Interviewer: How does a nanobody grip exposed strands where greasy side chains lie among charged ones and backbone groups offer hydrogen bonds? That is the problem posed by this DUF4440 domain-containing protein from Euryarchaeota.

The target is: MTLPGTPGPLATVLLAHEKARARAWKEKNTRALDVLLAPDFVEINALGRFSKKEVLKTLLPSLTLHEFIISDPRMVVASPDAAVLIYQCIEDITLKGQRIFGTFHVAAHYAKRENKWVLLVWQITPVSC

The starting nanobody is: QVQLVESGGGLVQAGGSLRLSCAASGYTFSSYTMGWYRQAPGKERELVAGISSGDGKAYYADSVKGRFTISRDNAKNTVYLQMNSLKPEDTAVYYCAAGDYLRGYISYWGQGTQVTVSS

Designer: It has to cover the greasy patches while giving the polar groups partners. Every structure and change in binding here is a prediction, with no measurement behind it. Numbering runs sequentially along each chain, and swaps are always in the nanobody.

Interviewer: What happens with Asp55Ser in CDR2, plus Ala97Tyr and Ser107Leu in CDR3?

Designer: Predicted affinity falls sharply, and no reliable pose emerges. Originally, Asp55 hydrogen-bonds to target Gln88, Ala97 rests against target Phe101, and Ser107 bonds to target Arg99's backbone. Tyrosine may be too bulky, and leucine has no hydroxyl, but the effects can't be separated.

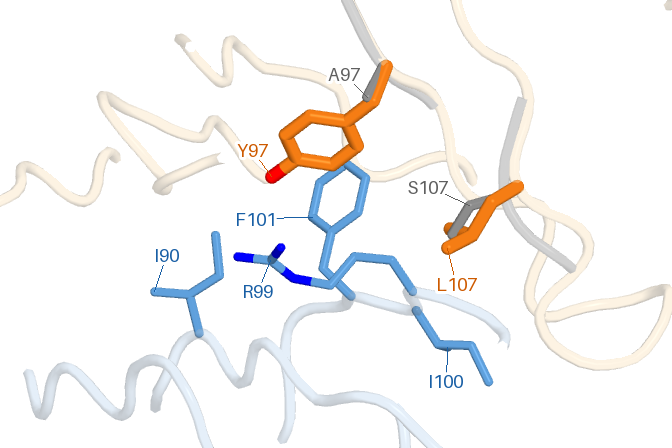
Ser107Leu and Ala97Tyr are laid onto the earlier pose near target Arg99 and Phe101, with old side chains gray, new ones orange and target residues blue. In every panel, a dashed line is a polar contact in that particular model; the description keeps to bonds found in a majority of the models.

Interviewer: And Ser30Gly in CDR1, with Lys57Arg and Tyr59Trp in CDR2?

Designer: Again a large predicted fall, with the docking uncertain. Ser30 only grazes the target, while Lys57 forms a salt bridge with target Asp72. Tyr59 lies across target Ile69, Ile90 and Thr103, bonding to Ser71 and the Cys89 backbone. Tryptophan lacks that hydroxyl, which makes it one suspect.

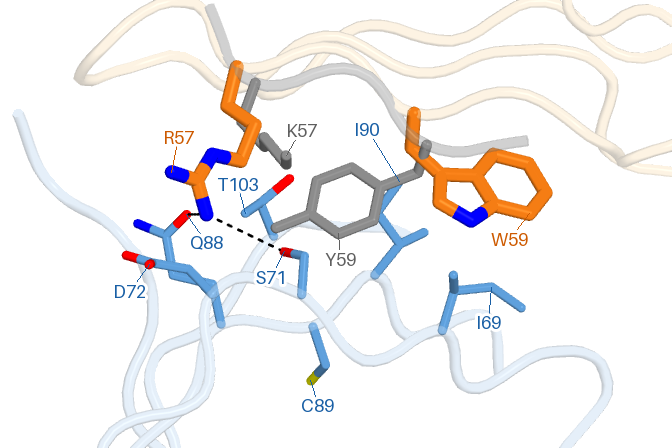
Tyr59Trp and Lys57Arg are shown with target Ile69, Ser71, Asp72 and Ile90.

Interviewer: What about Tyr59Met, with Ala98Val and Tyr101Trp in CDR3?

Designer: Predicted affinity drops steeply, so the start remains the current lead. Ala98 skims target Phe101, and binder Tyr101 covers target Ile100 through Gly102 and Phe104. Methionine gives up Tyr59's ring and hydroxyl, though without a trustworthy pose I can't assign blame.

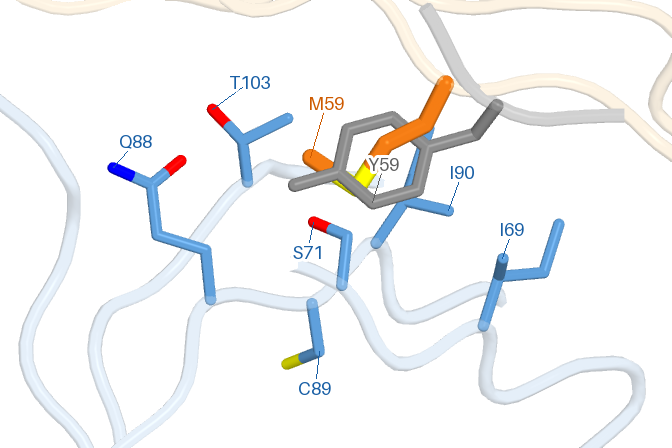
Tyr59Met is shown with target Ile69, Ser71, Cys89 and Ile90.

Interviewer: Next come Tyr101Ser, Leu102Gly and Tyr105Gly, all in CDR3.

Designer: Predicted affinity rises, and this becomes the current lead. Binder Tyr101's broad contact gives way to light touches around target Phe104 and Val127. Position 105 leaves target Ala46 and Leu47 and just brushes Ile100, while 102 stays marginal. Losing contacts doesn't explain a gain. Perhaps a slimmer loop settles with less strain, but no single swap can take the credit.

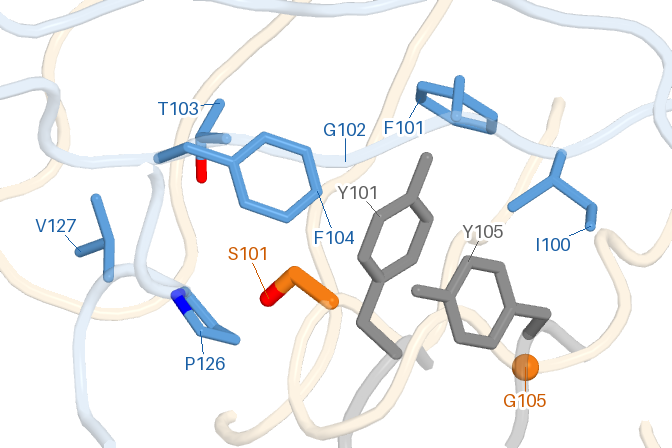
Tyr101Ser and Tyr105Gly are shown with target Ile100, Phe101, Phe104 and Val127.

Interviewer: On that design, what does Ser101Asn do?

Designer: Predicted affinity holds about level, so serine stays. Asparagine turns light touches into hydrogen bonds with the backbone of target Thr103 and Val127. Those may merely replace bonds to water.

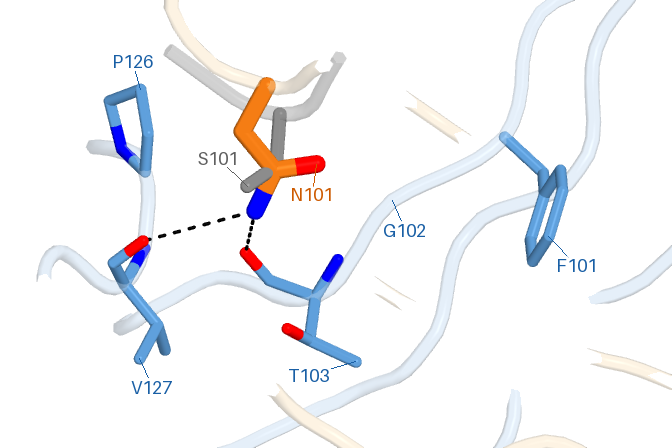
Ser101Asn is shown with target Thr103, Pro126 and Val127.

Interviewer: And Tyr59Ala alone?

Designer: It brings a large fall in predicted affinity. Alanine still touches target Ile69 and Ile90 but loses Cys89, Thr103 and the bond to Ser71. Binder Arg45 and Asp55 also lose hydrogen bonds, and new ones from Ser101 don't compensate. The tyrosine seems to steady the wider interface.

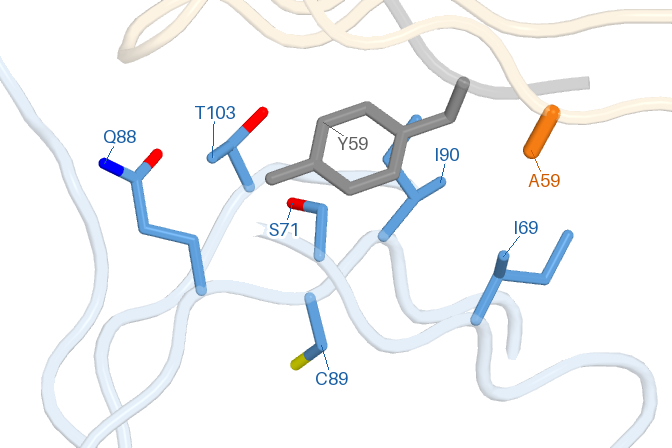
Tyr59Ala is shown with target Ile69, Ser71, Ile90 and Thr103.

Interviewer: How about Gly105Asp, Ile106Val and Ser107Thr in CDR3?

Designer: There is no real predicted change, and the current lead stands. Asp105 stays peripheral, and Val106 sits closer against target Gln98 than isoleucine does. Ser107, which in the current lead bonds to target Phe101's backbone, becomes a threonine that leans on Phe101 and bonds to Arg99's backbone. This stretch appears tolerant of modest swaps.

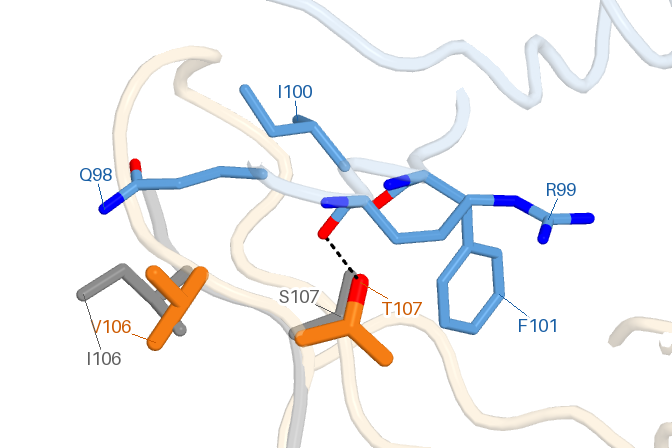
Ser107Thr and Ile106Val are shown with target Gln98, Arg99 and Phe101.

Interviewer: What of Ala58Thr in CDR2, with Gly99Tyr and Gly102Leu in CDR3?

Designer: Predicted affinity falls a long way, leaving no dependable pose. Ala58 has no lasting target contact, and the glycines only skim target Phe101 and Pro126. The start already accommodates leucine at 102, so I suspect crowding at 99, though this step doesn't isolate it.

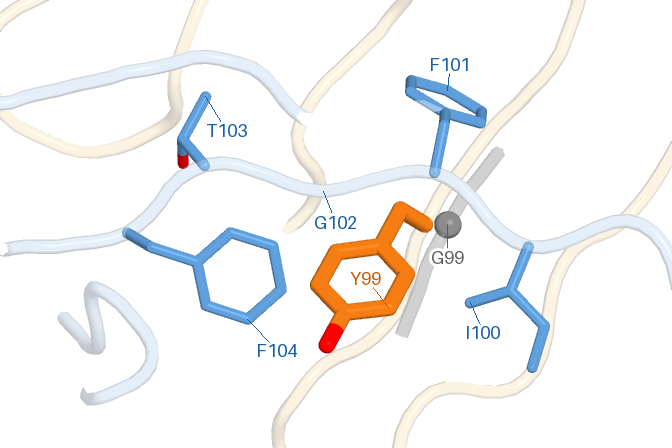
Gly99Tyr is shown with target Ile100 through Phe104.

Interviewer: What does Thr33His do in CDR1?

Designer: It lowers predicted affinity greatly. Threonine fits against target Phe101, Gly102 and Thr103, bonding to both the side chain and backbone of Thr103. Histidine still touches Phe101 and Thr103 but makes neither bond, and binder Tyr59 loses its bond to target Ser71. A small hydroxyl apparently fits where a ring cannot.

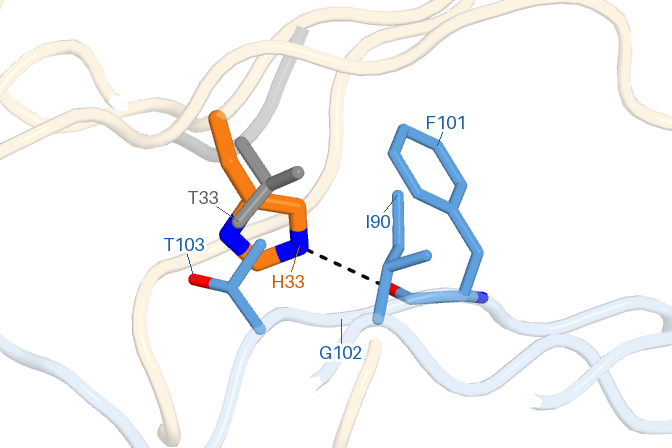
Thr33His is shown with target Phe101, Gly102 and Thr103.

Interviewer: Then Gly35Ala in CDR1, Gly50Arg in CDR2 and Gly102Arg in CDR3?

Designer: The predicted fall is severe, and the nanobody's placement becomes unclear. These glycines lightly touch target Phe101, Ile90 and Pro126, respectively. Light contact needn't mean spare room, and arginine beside greasy Ile90 could bury an unpaired charge.

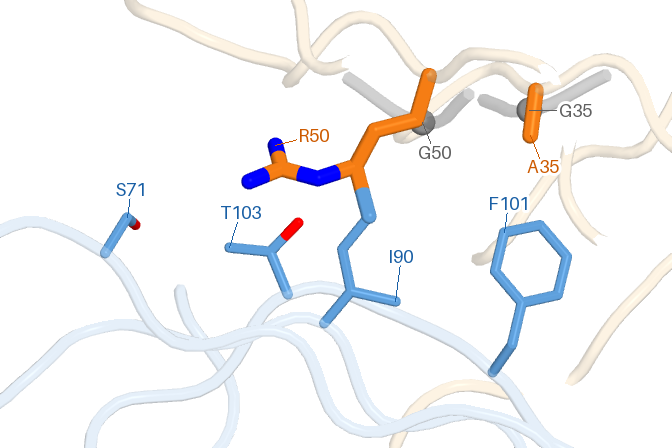
Gly50Arg and Gly35Ala are shown with target Ile90 and Phe101.

Interviewer: And Ser52Leu in CDR2, with Ala97Trp and Gly104Glu in CDR3?

Designer: Down goes predicted affinity, by a wide margin and with no credible pose. Ser52 sits against target Thr103, Ala97 against target Phe101, and Gly104 near target Ile100. Each swap adds bulk, so crowding is plausible, though I can't say where.

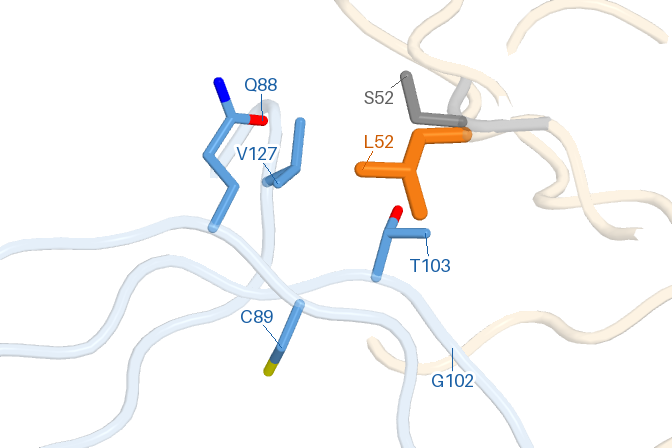
Ser52Leu is laid onto the earlier pose near target Gln88, Thr103 and Val127.

Interviewer: What follows from Met34Phe in CDR1, with Gly54Tyr and Lys57Arg in CDR2?

Designer: A steep fall in predicted affinity. Position 34 stays marginal, while Tyr54 reaches target Gln88, His105 and Val127, where glycine only brushes Ser128. Arg57 keeps the salt bridge to target Asp72 and adds a bond to Ser71. However, binder Tyr59 comes off target Thr103, so the additions may disturb a better fit.

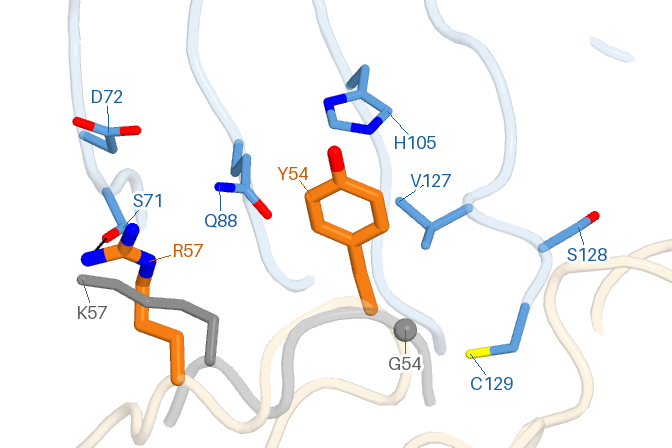
Lys57Arg and Gly54Tyr are shown with target Ser71, Asp72, Gln88, His105 and Val127.

Interviewer: How does Ser53Pro in CDR2 fare?

Designer: Predicted affinity rises, making this the current lead. Serine only grazes target Thr103, Val127 and Ser128, whereas proline nestles against Val127. Binder Ser101 also settles onto target Phe104. Proline's nonpolar ring suits valine, and it may stiffen the loop in a useful shape.

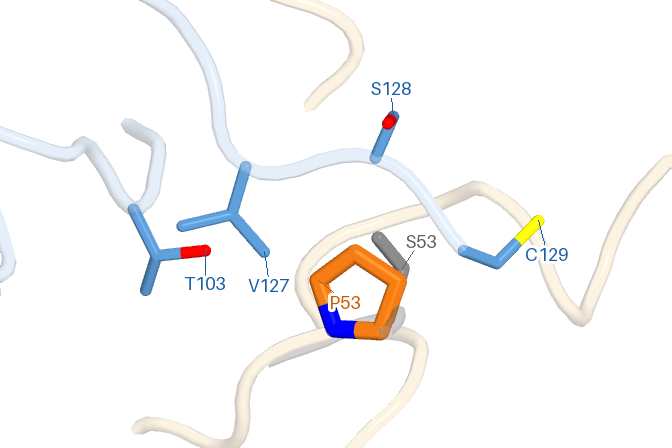
Ser53Pro is shown with target Thr103, Val127 and Ser128.

Interviewer: From there, what about Ala98Leu, Gly99Phe and Ser101Ala in CDR3?

Designer: Together they cut predicted affinity heavily. Position 98 still just skims target Phe101, but Phe99 spreads over target Ile100 through Gly102 and Phe104. Binder residue 101 shifts from target Phe104 to Pro126. The ring covers the same patch as the original binder Tyr101, hinting that bulk there is costly.

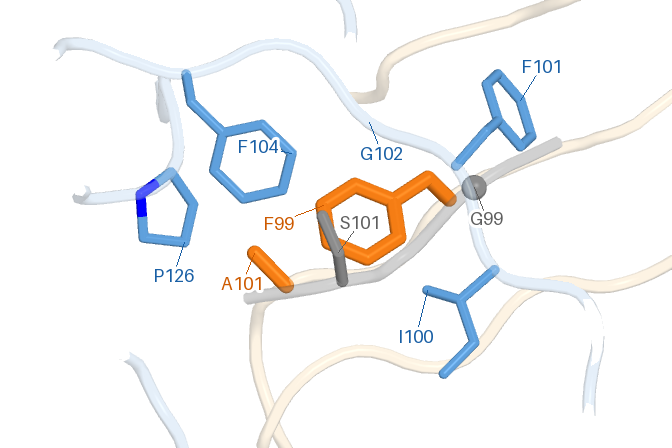
Gly99Phe and Ser101Ala are shown with target Ile100, Phe101, Phe104 and Pro126.

Interviewer: And Tyr59Asn?

Designer: Predicted affinity falls far below the current lead's. Asparagine keeps target Ile69, Ile90 and the bond to Ser71. It loses contact with Thr103, along with tyrosine's bonds to Gln88 and the Cys89 backbone. A polar group seems insufficient without the ring's reach.

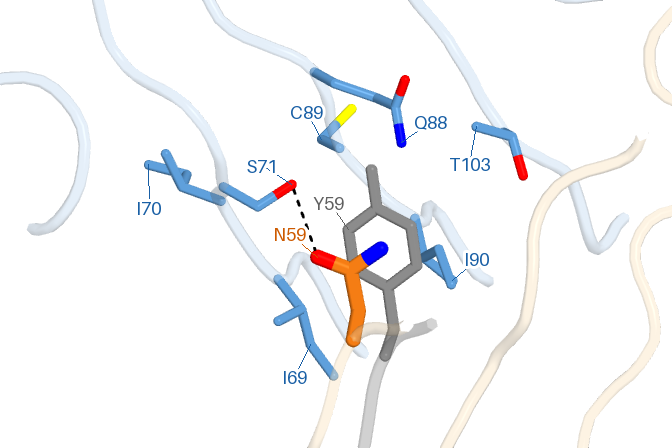
Tyr59Asn is shown with target Ile69, Ser71, Gln88, Cys89 and Ile90.

Interviewer: What does Ser52Arg do?

Designer: It causes a large predicted fall. Arginine keeps serine's contact with target Thr103, adding a bond to Gln88 and a salt bridge to Asp72. But binder Lys57 loses its own bridge to Asp72, Pro53 leaves target Val127, and Tyr59 loses its bond to target Cys89. The long side chain seems to gain partners at its neighbours' expense.

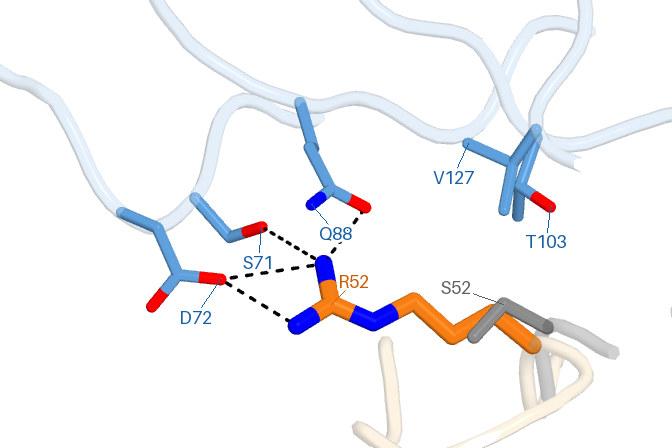
Ser52Arg is shown with target Asp72, Gln88, Thr103 and Val127.

Interviewer: And Gly54Asn and Tyr59Leu in CDR2, with Ser101Tyr in CDR3?

Designer: Predicted affinity sinks markedly. Asn54 gains a bond to target Ser128's backbone, and binder Tyr101 lies along target Pro126 to Ser128 in place of Phe104, bonding to Val127's backbone. Leu59 keeps much of tyrosine's packing but none of its hydrogen bonds, and binder Arg45 loses its bond to target Arg99. That fits a need for Tyr59's hydroxyl, without isolating it.

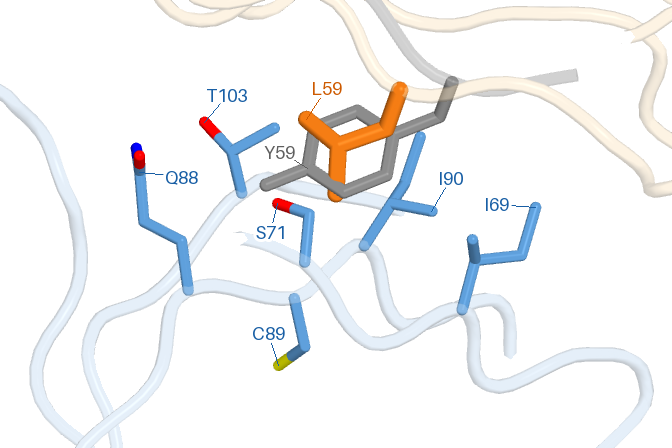
Tyr59Leu is shown with target Ile69, Ser71, Gln88, Cys89 and Ile90.

Interviewer: Which design comes out best?

Designer: The one carrying Ser53Pro, Tyr101Ser, Leu102Gly and Tyr105Gly. Its predicted affinity is far above the start's, and its interface is modelled with confidence.

Its sequence is: QVQLVESGGGLVQAGGSLRLSCAASGYTFSSYTMGWYRQAPGKERELVAGISPGDGKAYYADSVKGRFTISRDNAKNTVYLQMNSLKPEDTAVYYCAAGDSGRGGISYWGQGTQVTVSS

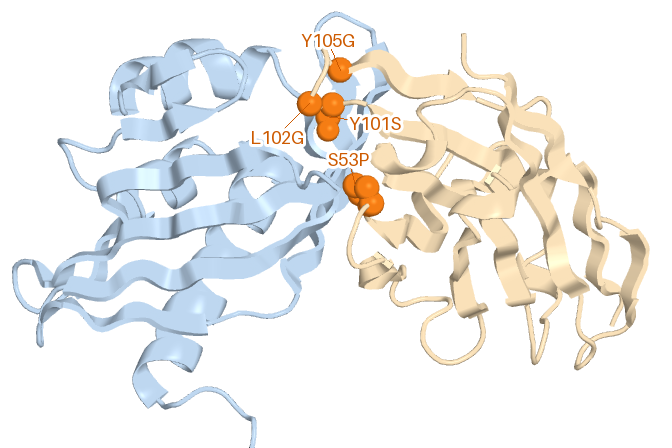
The final complex shows the target in pale blue and the nanobody in pale orange, with side chains that differ from the start as orange spheres.

Interviewer: So what does this target want from a binder?

Designer: The predictions favor tyrosine at 59, with its ring over target Ile69 and Ile90 and hydrogen bonds to Ser71, Gln88 and Cys89. They favor threonine at 33 and a small residue at 52 against target Thr103, and proline at 53 against target Val127. Binder Lys57 pairs with target Asp72, and Ser107 bonds to target Phe101's backbone.

The framework contributes too, though no step varies it. Tyr37 bonds to target Asp92, Leu47 covers target Ile90, and Arg45 and Trp109 meet target Arg99.

In CDR3, the predictions lean toward small residues at 97, 99, 101, 102 and 105, although that evidence comes mostly from combined swaps. Avoid replacing Tyr59, forcing rings against the strand around target Phe101, or adding contacts that displace existing ones.